Student: The target is a bacterial four-helix bundle protein: MKQQPYHKILAWQEANKFVIEVYRKTELFPKQEMFGITSQLRRAALSIPANIVEGRAKQSQKDFVRYLNIAEGSSKECAFFLEISHSLGFLDEKTYDFLEDIRTRADFLLRKYKQSITSPE
The starting design is a 69-residue minibinder: QRLGRRMSINVSDYSEEIRKEVVEELQSNGLDAYLTEDDQGILAAVRNPTDEDRDTAFEIQDKFKAENQ

Co-folded model of the target and the binder:
């Protein structure tokens, strides 16, 4: 299968990994959360790599950065939903830490990617 | 800034020598790092990381990935 241009972006790779693991780790959330925290966390997680892809399709650097800022905001949203999920007992401490490691590494890579785009010269 | 109790870098794919080097580099940067193992594999863990500590750890992770590709 032919690779897409965004497959080479490290921030996208880590964000994509985060999405997959969020889906896996939320499979056993209470069924009453299907349209509650499960759906909200999954939506926020999907938004991270989706906004990287959308931003890369823009013609201006300014628009591109705007979408990367949106991706960062969605990552913060995930941080909140993960914290609440842990507090409610839906995630044990090891799973919470595991997901946070991926999320924060994706954030780190996203900040580096944004810096590489906006650096003068 | 709610940090997790711990952060970890997966070091399973490295030799035992390189795993120790990762932990030593983390420690030399002031991080409270140690080797451990769980369901994810062999981990270089850091206790009570700040946001700055996480960034430092990720930079070290990227250095070792580049050196061992």
């Amino acid at each position: 299968m032919k690779q897409q241009p965004y497959h080479k972006i490290l921030a996208w790779q880590e964000a994509n990994k985060f999405v997959i693991e969020v889906y896996r780790k939320t499979e056993l959330f209470p069924k009453q959360e299907m349209f509650g925290i499960t759906s909200q966390l999954r939506r926020a997680a999907l938004s991270i790599p989706a906004n990287i892809v959308e931003g890369r399709a823009k013609q201006s650097q300014k628009d591109f950065v705007r979408y990367l800022n949106i991706a960062e905001g969605s990552s913060k949203e995930c941080a909140f939903f993960l914290e609440i999920s842990h507090s409610l007992g839906f995630l044990d401490e090891k799973t919470y830490d595991f997901l946070e490691d991926i999320r924060t590494r994706a954030d780190f890579l996203l900040r580096k990617y944004k810096q590489s785009i906006t650096s003068p010269e | 800034q709610r940090l997790g109790r711990r952060m970890s870098i997966n070091v399973s794919d490295y030799s035992e020598e390189i795993r120790k080097e990762v932990v030593e580099e983390l420690q030399s940067n002031g991080l409270d790092a140690y080797l451990t193992e769980d369901d994810q594999g062999i981990l270089a863990a850091v206790r009570n990381p700040t946001d700055e500590d996480r960034d430092t750890a990720f930079e070290i992770q990227d250095k070792f990935k580049a050196e061992n590709q």
How does it sit?

Tutor: Mostly through its second helix, which lies against a helical face of the target. Binder Phe58 packs on target Thr104, Arg105 and Phe108. Around it, binder Arg54, Asp55, Glu59 and Asp62 form salt bridges with target Asp101, Arg111, Lys112 and Arg105, respectively. Every structure and change in binding here is computed, not measured.

Student: What do tyrosine in place of binder Ser8 and tryptophan in place of Asp62 do to binding?

Tutor: They greatly weaken predicted binding. Ser8 makes a backbone hydrogen bond to target Asp101, and Asp62 pairs with target Arg105. The variant has no reliable pose, so added bulk and lost charge are only suspects.

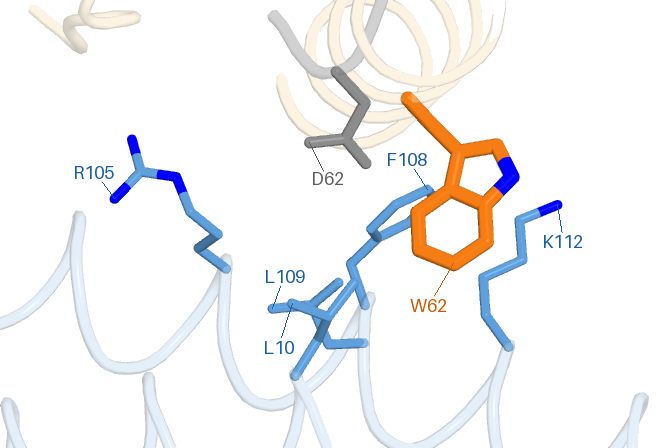
Tryptophan in place of binder Asp62 near target Arg105 and Phe108, with the old side chain gray, the new one orange and target residues blue. These views use one predicted model apiece and draw its polar contacts as dashes; the text follows the consensus of the predictions, so the two can differ.

Student: With asparagine in place of Arg54, does the binder hold on differently?

Tutor: Yes, it is predicted to lose some hold. Arginine pairs with target Asp101 while hydrogen-bonding to and packing on Thr104. Short, neutral asparagine only grazes Thr104, suggesting that reach and charge matter here.

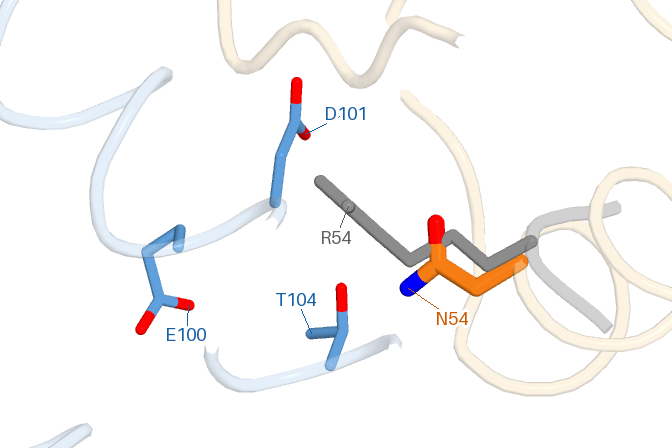
Asparagine in place of binder Arg54, with target Glu100, Asp101 and Thr104.

Student: How does threonine in place of binder Phe58, with tyrosine in place of Gln61, compare with the baseline?

Tutor: Its predicted affinity falls far short, and no dependable pose emerges. Threonine probably cannot cover the surface that the phenyl ring does. But Gln61's hydrogen bond and packing with target Arg105 are also at stake, so neither swap takes the blame alone.

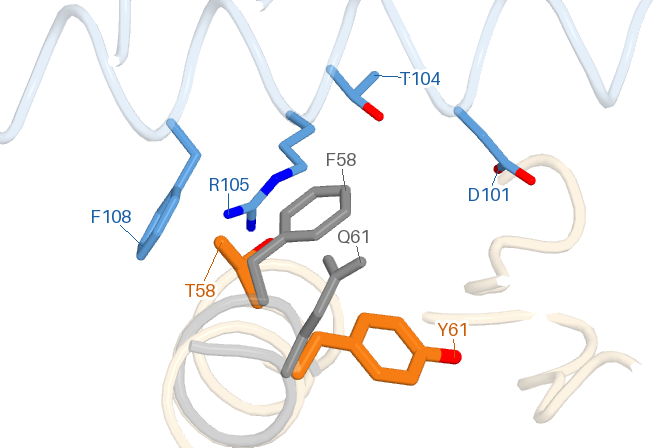
Threonine and tyrosine in place of binder Phe58 and Gln61, overlaid on the earlier pose beside target Thr104, Arg105 and Phe108.

Student: Does lysine in place of binder Arg2 leave binding intact?

Tutor: Yes, predicted binding is essentially untouched. Neither loop residue contacts the target steadily. Binder Arg5's salt bridge to target Glu93 and Gln61's packing on target Arg105 disappear, apparently at little cost.

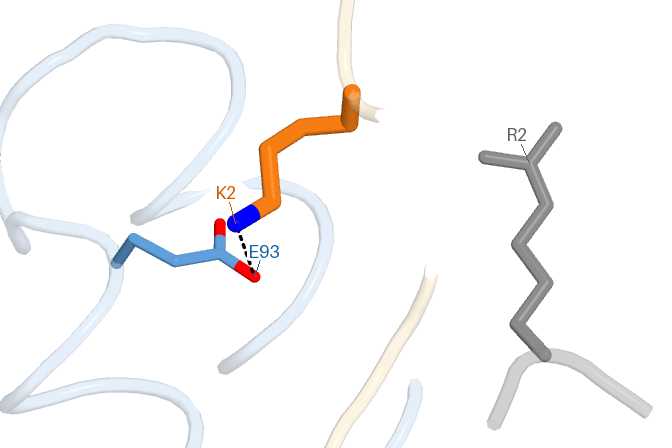
Lysine in place of binder Arg2 near target Glu93, with the old binder overlaid on the new pose.

Student: Is asparagine in place of both binder Asp55 and Gln61 beneficial, detrimental or neutral?

Tutor: Strongly detrimental, by prediction. Asp55 packs on target Phe108 and pairs with Arg111, and asparagine lacks the charge for that pairing. Shortening Gln61 may also pull it from target Arg105. Without a trustworthy pose, both remain guesses.

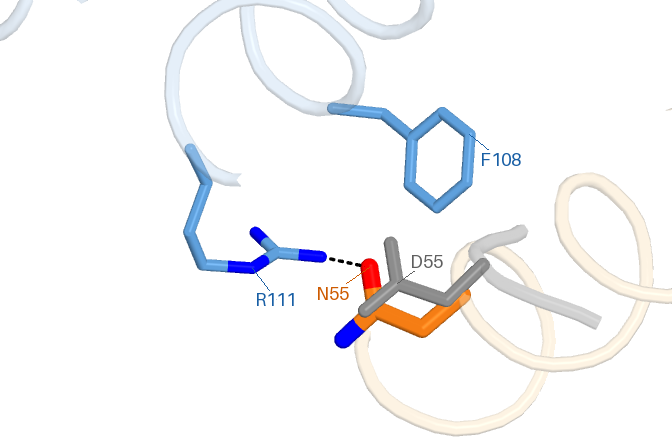
Asparagine in place of binder Asp55, with target Phe108 and Arg111.

Student: How does tryptophan in place of binder Phe58 affect affinity?

Tutor: Predicted affinity increases, and this becomes the baseline. Tryptophan keeps the packing on target Thr104, Arg105 and Phe108, extends it to Asp101 and hydrogen-bonds to Thr104. A broader ring with a hydrogen-bond donor seems to suit this partly polar patch, even though binder Gln61 loses its grip on target Arg105.

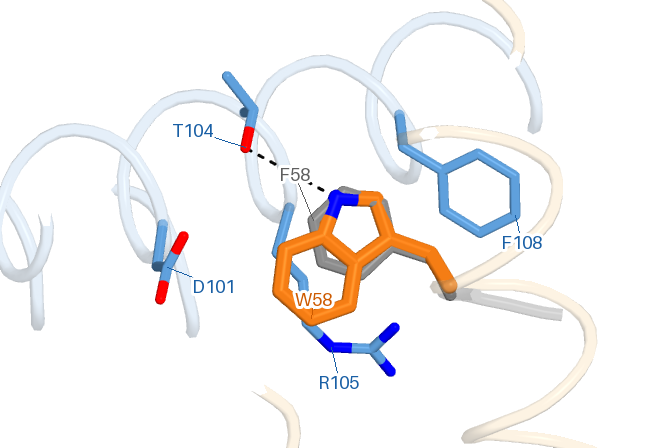
Tryptophan in place of binder Phe58, with target Asp101, Thr104, Arg105 and Phe108.

Student: What does isoleucine in place of binder Leu3 do?

Tutor: Nothing notable; predicted binding holds steady, and the baseline stays. Leucine has no steady contact, and isoleucine merely brushes target Glu93.

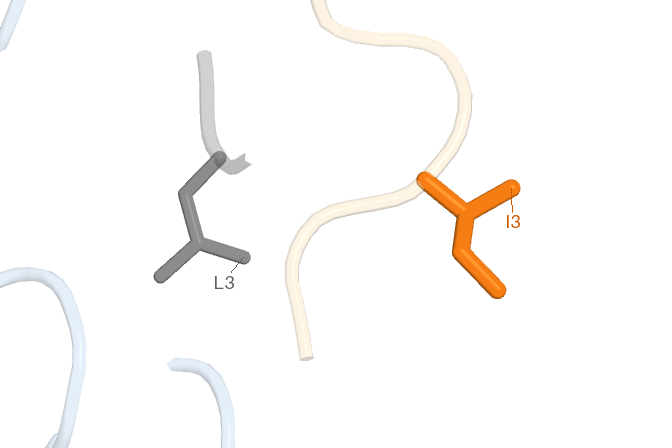
Isoleucine in place of binder Leu3, with the old binder overlaid on the new pose and no target residue close enough to draw.

Student: Does the hold change with methionine in place of binder Arg6 and alanine in place of Asp38?

Tutor: Yes, the modelled hold loosens. Methionine skims target Asp97 and Asp101 as arginine does, while alanine loses a faint contact with target Lys94. Such small differences don't clearly explain the drop.

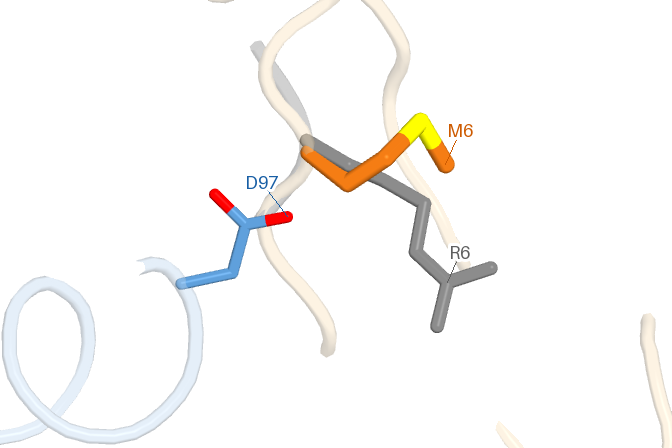
Methionine in place of binder Arg6, beside target Asp97.

Student: How does isoleucine in place of binder Leu3 compare when joined by lysine in place of Arg54?

Tutor: It falls short of the baseline in predicted affinity. Lysine packs on target Thr104 but loses the salt bridge to Asp101. The isoleucine is neutral alone, so lysine is the likely cause. Positive charge seems insufficient without arginine's reach and forked tip.

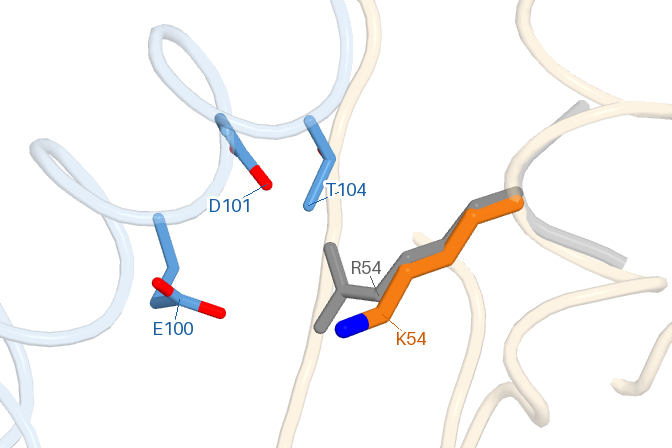
Lysine in place of binder Arg54, with target Glu100, Asp101 and Thr104.

Student: Do methionine in place of binder Arg5 and serine in place of Arg6 leave binding intact?

Tutor: No, they impair predicted binding. Where the arginines make only light contact, methionine packs on target Glu93 and serine hydrogen-bonds to Asp97. Removing positive charge beside this acidic patch may outweigh those gains.

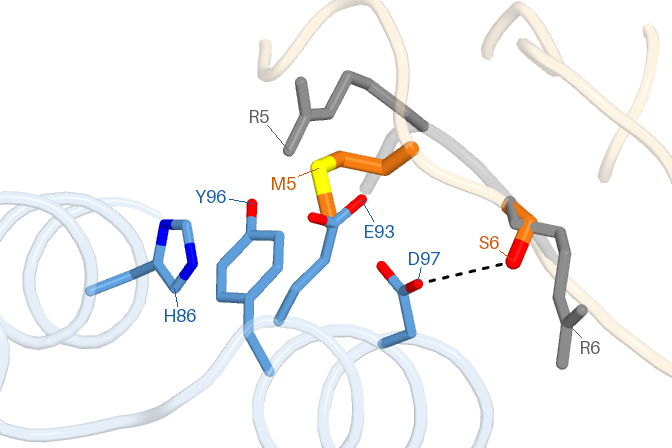
Methionine and serine in place of binder Arg5 and Arg6, with target Glu93, Tyr96 and Asp97.

Student: How would you label proline in place of binder Ser8 with glutamate in place of Asp55?

Tutor: Severely detrimental in the prediction, with no credible pose. Proline lacks a backbone NH and may distort the strand that bonds to target Asp101. Glutamate keeps the charge but may fit poorly against target Phe108 and Arg111. Either could be responsible.

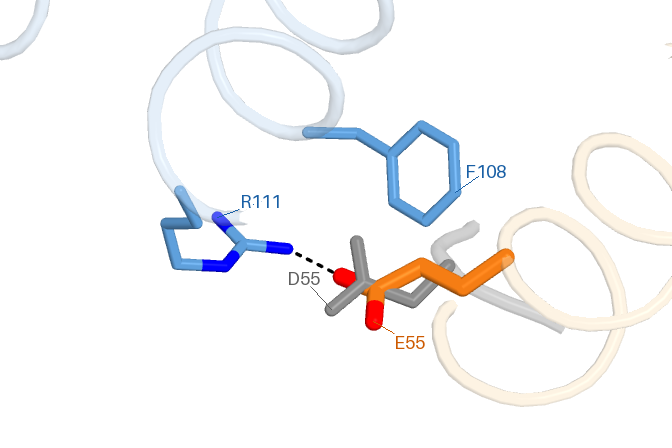
Glutamate in place of binder Asp55, with target Phe108 and Arg111.

Student: What is the effect of alanine in place of binder Glu21 and arginine in place of Gln40?

Tutor: Predicted affinity rises, and both swaps join the baseline. Position 21 has no steady contact either way, and Arg40, like glutamine, just grazes target Lys94 and Phe98. Elsewhere, binder Arg2 gains a salt bridge to target Glu93. A more positive binder may suit the nearby acids, but neither swap is isolated.

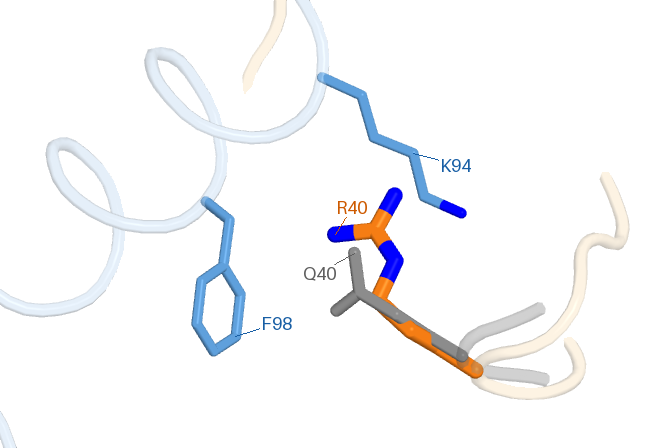
Arginine in place of binder Gln40, with target Lys94 and Phe98.

Student: What do glutamate in place of binder Arg6 and methionine in place of Glu59 do?

Tutor: They weaken predicted binding. Glu6 gains a backbone hydrogen bond to target Asp97 but brings negative charge near that acid. Met59 only brushes target Phe108, where glutamate packs. Either cost might explain it.

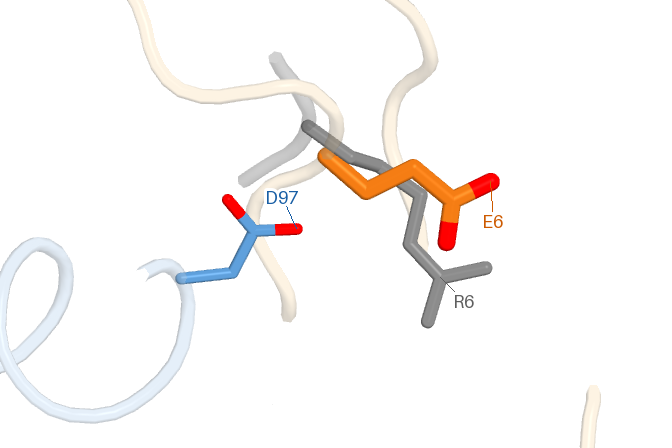
Glutamate in place of binder Arg6, beside target Asp97.

Student: Does the binder hold differently with lysine in place of Glu52 and tyrosine in place of Trp58?

Tutor: Yes, it is expected to hold less well. Position 52 makes no steady contact. Tyrosine keeps most of tryptophan's interactions, but trades packing on target Asp101 for a hydrogen bond to its backbone. Binder Arg54 loses its salt bridge to Asp101, while binder Arg40 gains one and other hydrogen bonds appear. That rearrangement may be a poor trade, though Lys52 could contribute.

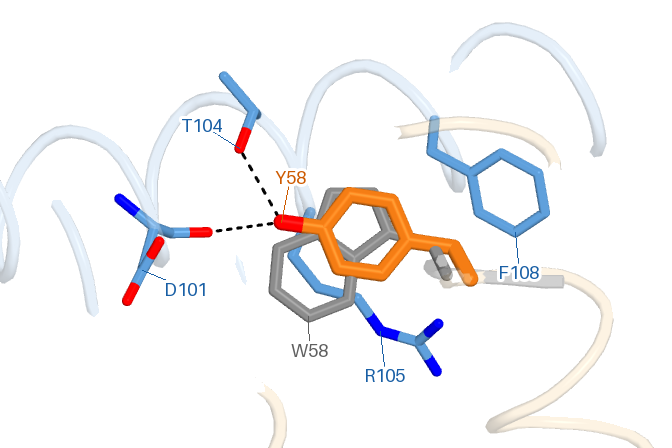
Tyrosine in place of binder Trp58, with target Asp101, Thr104, Arg105 and Phe108.

Student: How does lysine in place of binder Glu59, with tryptophan in place of Gln61, compare?

Tutor: Its predicted affinity is below the baseline's. Lysine still packs on target Phe108, but puts positive charge on a basic stretch of the target, which may hurt. Tryptophan loses even glutamine's slight contact with target Arg105.

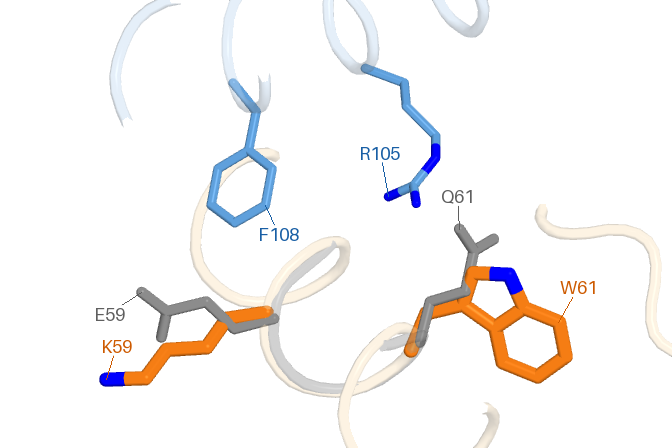
Lysine and tryptophan in place of binder Glu59 and Gln61, with target Arg105 and Phe108.

Student: Do isoleucine in place of binder Arg6 and tyrosine in place of Gln61 preserve binding?

Tutor: Yes, predicted binding improves, and both enter the baseline. Isoleucine skims target Asp97 and Asp101 much as arginine does. Tyrosine packs on target Arg105, which glutamine only brushes, and aromatic rings often pair well with arginine. That is plausible but unproven, since the swaps come together and Tyr61 also appears in the poor round with Thr58.

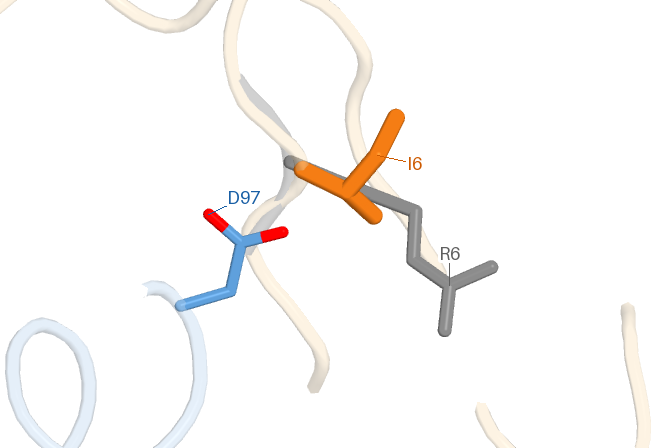
Isoleucine in place of binder Arg6, beside target Asp97.

Student: Which design is best overall?

Tutor: This one, carrying Ile6, Ala21, Arg40, Trp58 and Tyr61, with a confidently modelled interface and far better predicted binding than the start: QRLGRIMSINVSDYSEEIRKAVVEELQSNGLDAYLTEDDRGILAAVRNPTDEDRDTAWEIYDKFKAENQ

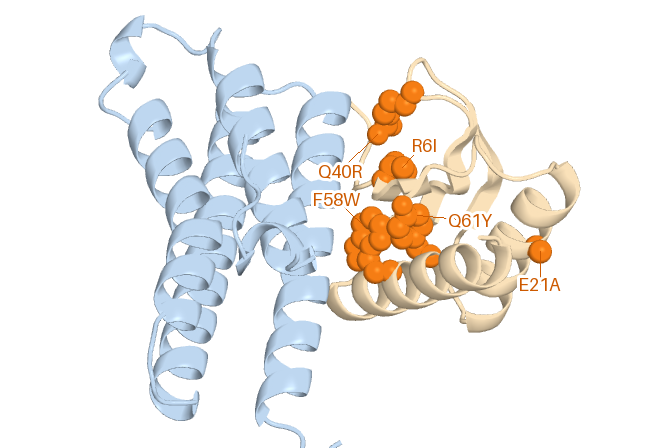
The final complex, with the target pale blue, the binder pale orange and side chains that differ from the start as orange spheres.

Student: What does this target want from a binder?

Tutor: The predictions favor tryptophan at binder position 58, spanning target Asp101, Thr104, Arg105 and Phe108, and arginine at 54 to pair with Asp101. The best design also sets binder Tyr61 against target Arg105, and keeps Asp55, Glu59 and Asp62 opposite target Arg111, Lys112 and Arg105. Binder Ser8 keeps its backbone bond to target Asp101, while binder Arg2 and Arg5 meet the acidic patch of target Glu93 and Asp97.

The clearest thing to avoid is replacing binder Arg54 with asparagine or lysine. Smaller side chains at 58, bulk or proline at 8, and changes to the acids at 55, 59 and 62 also look unfavorable, though that evidence comes from paired swaps.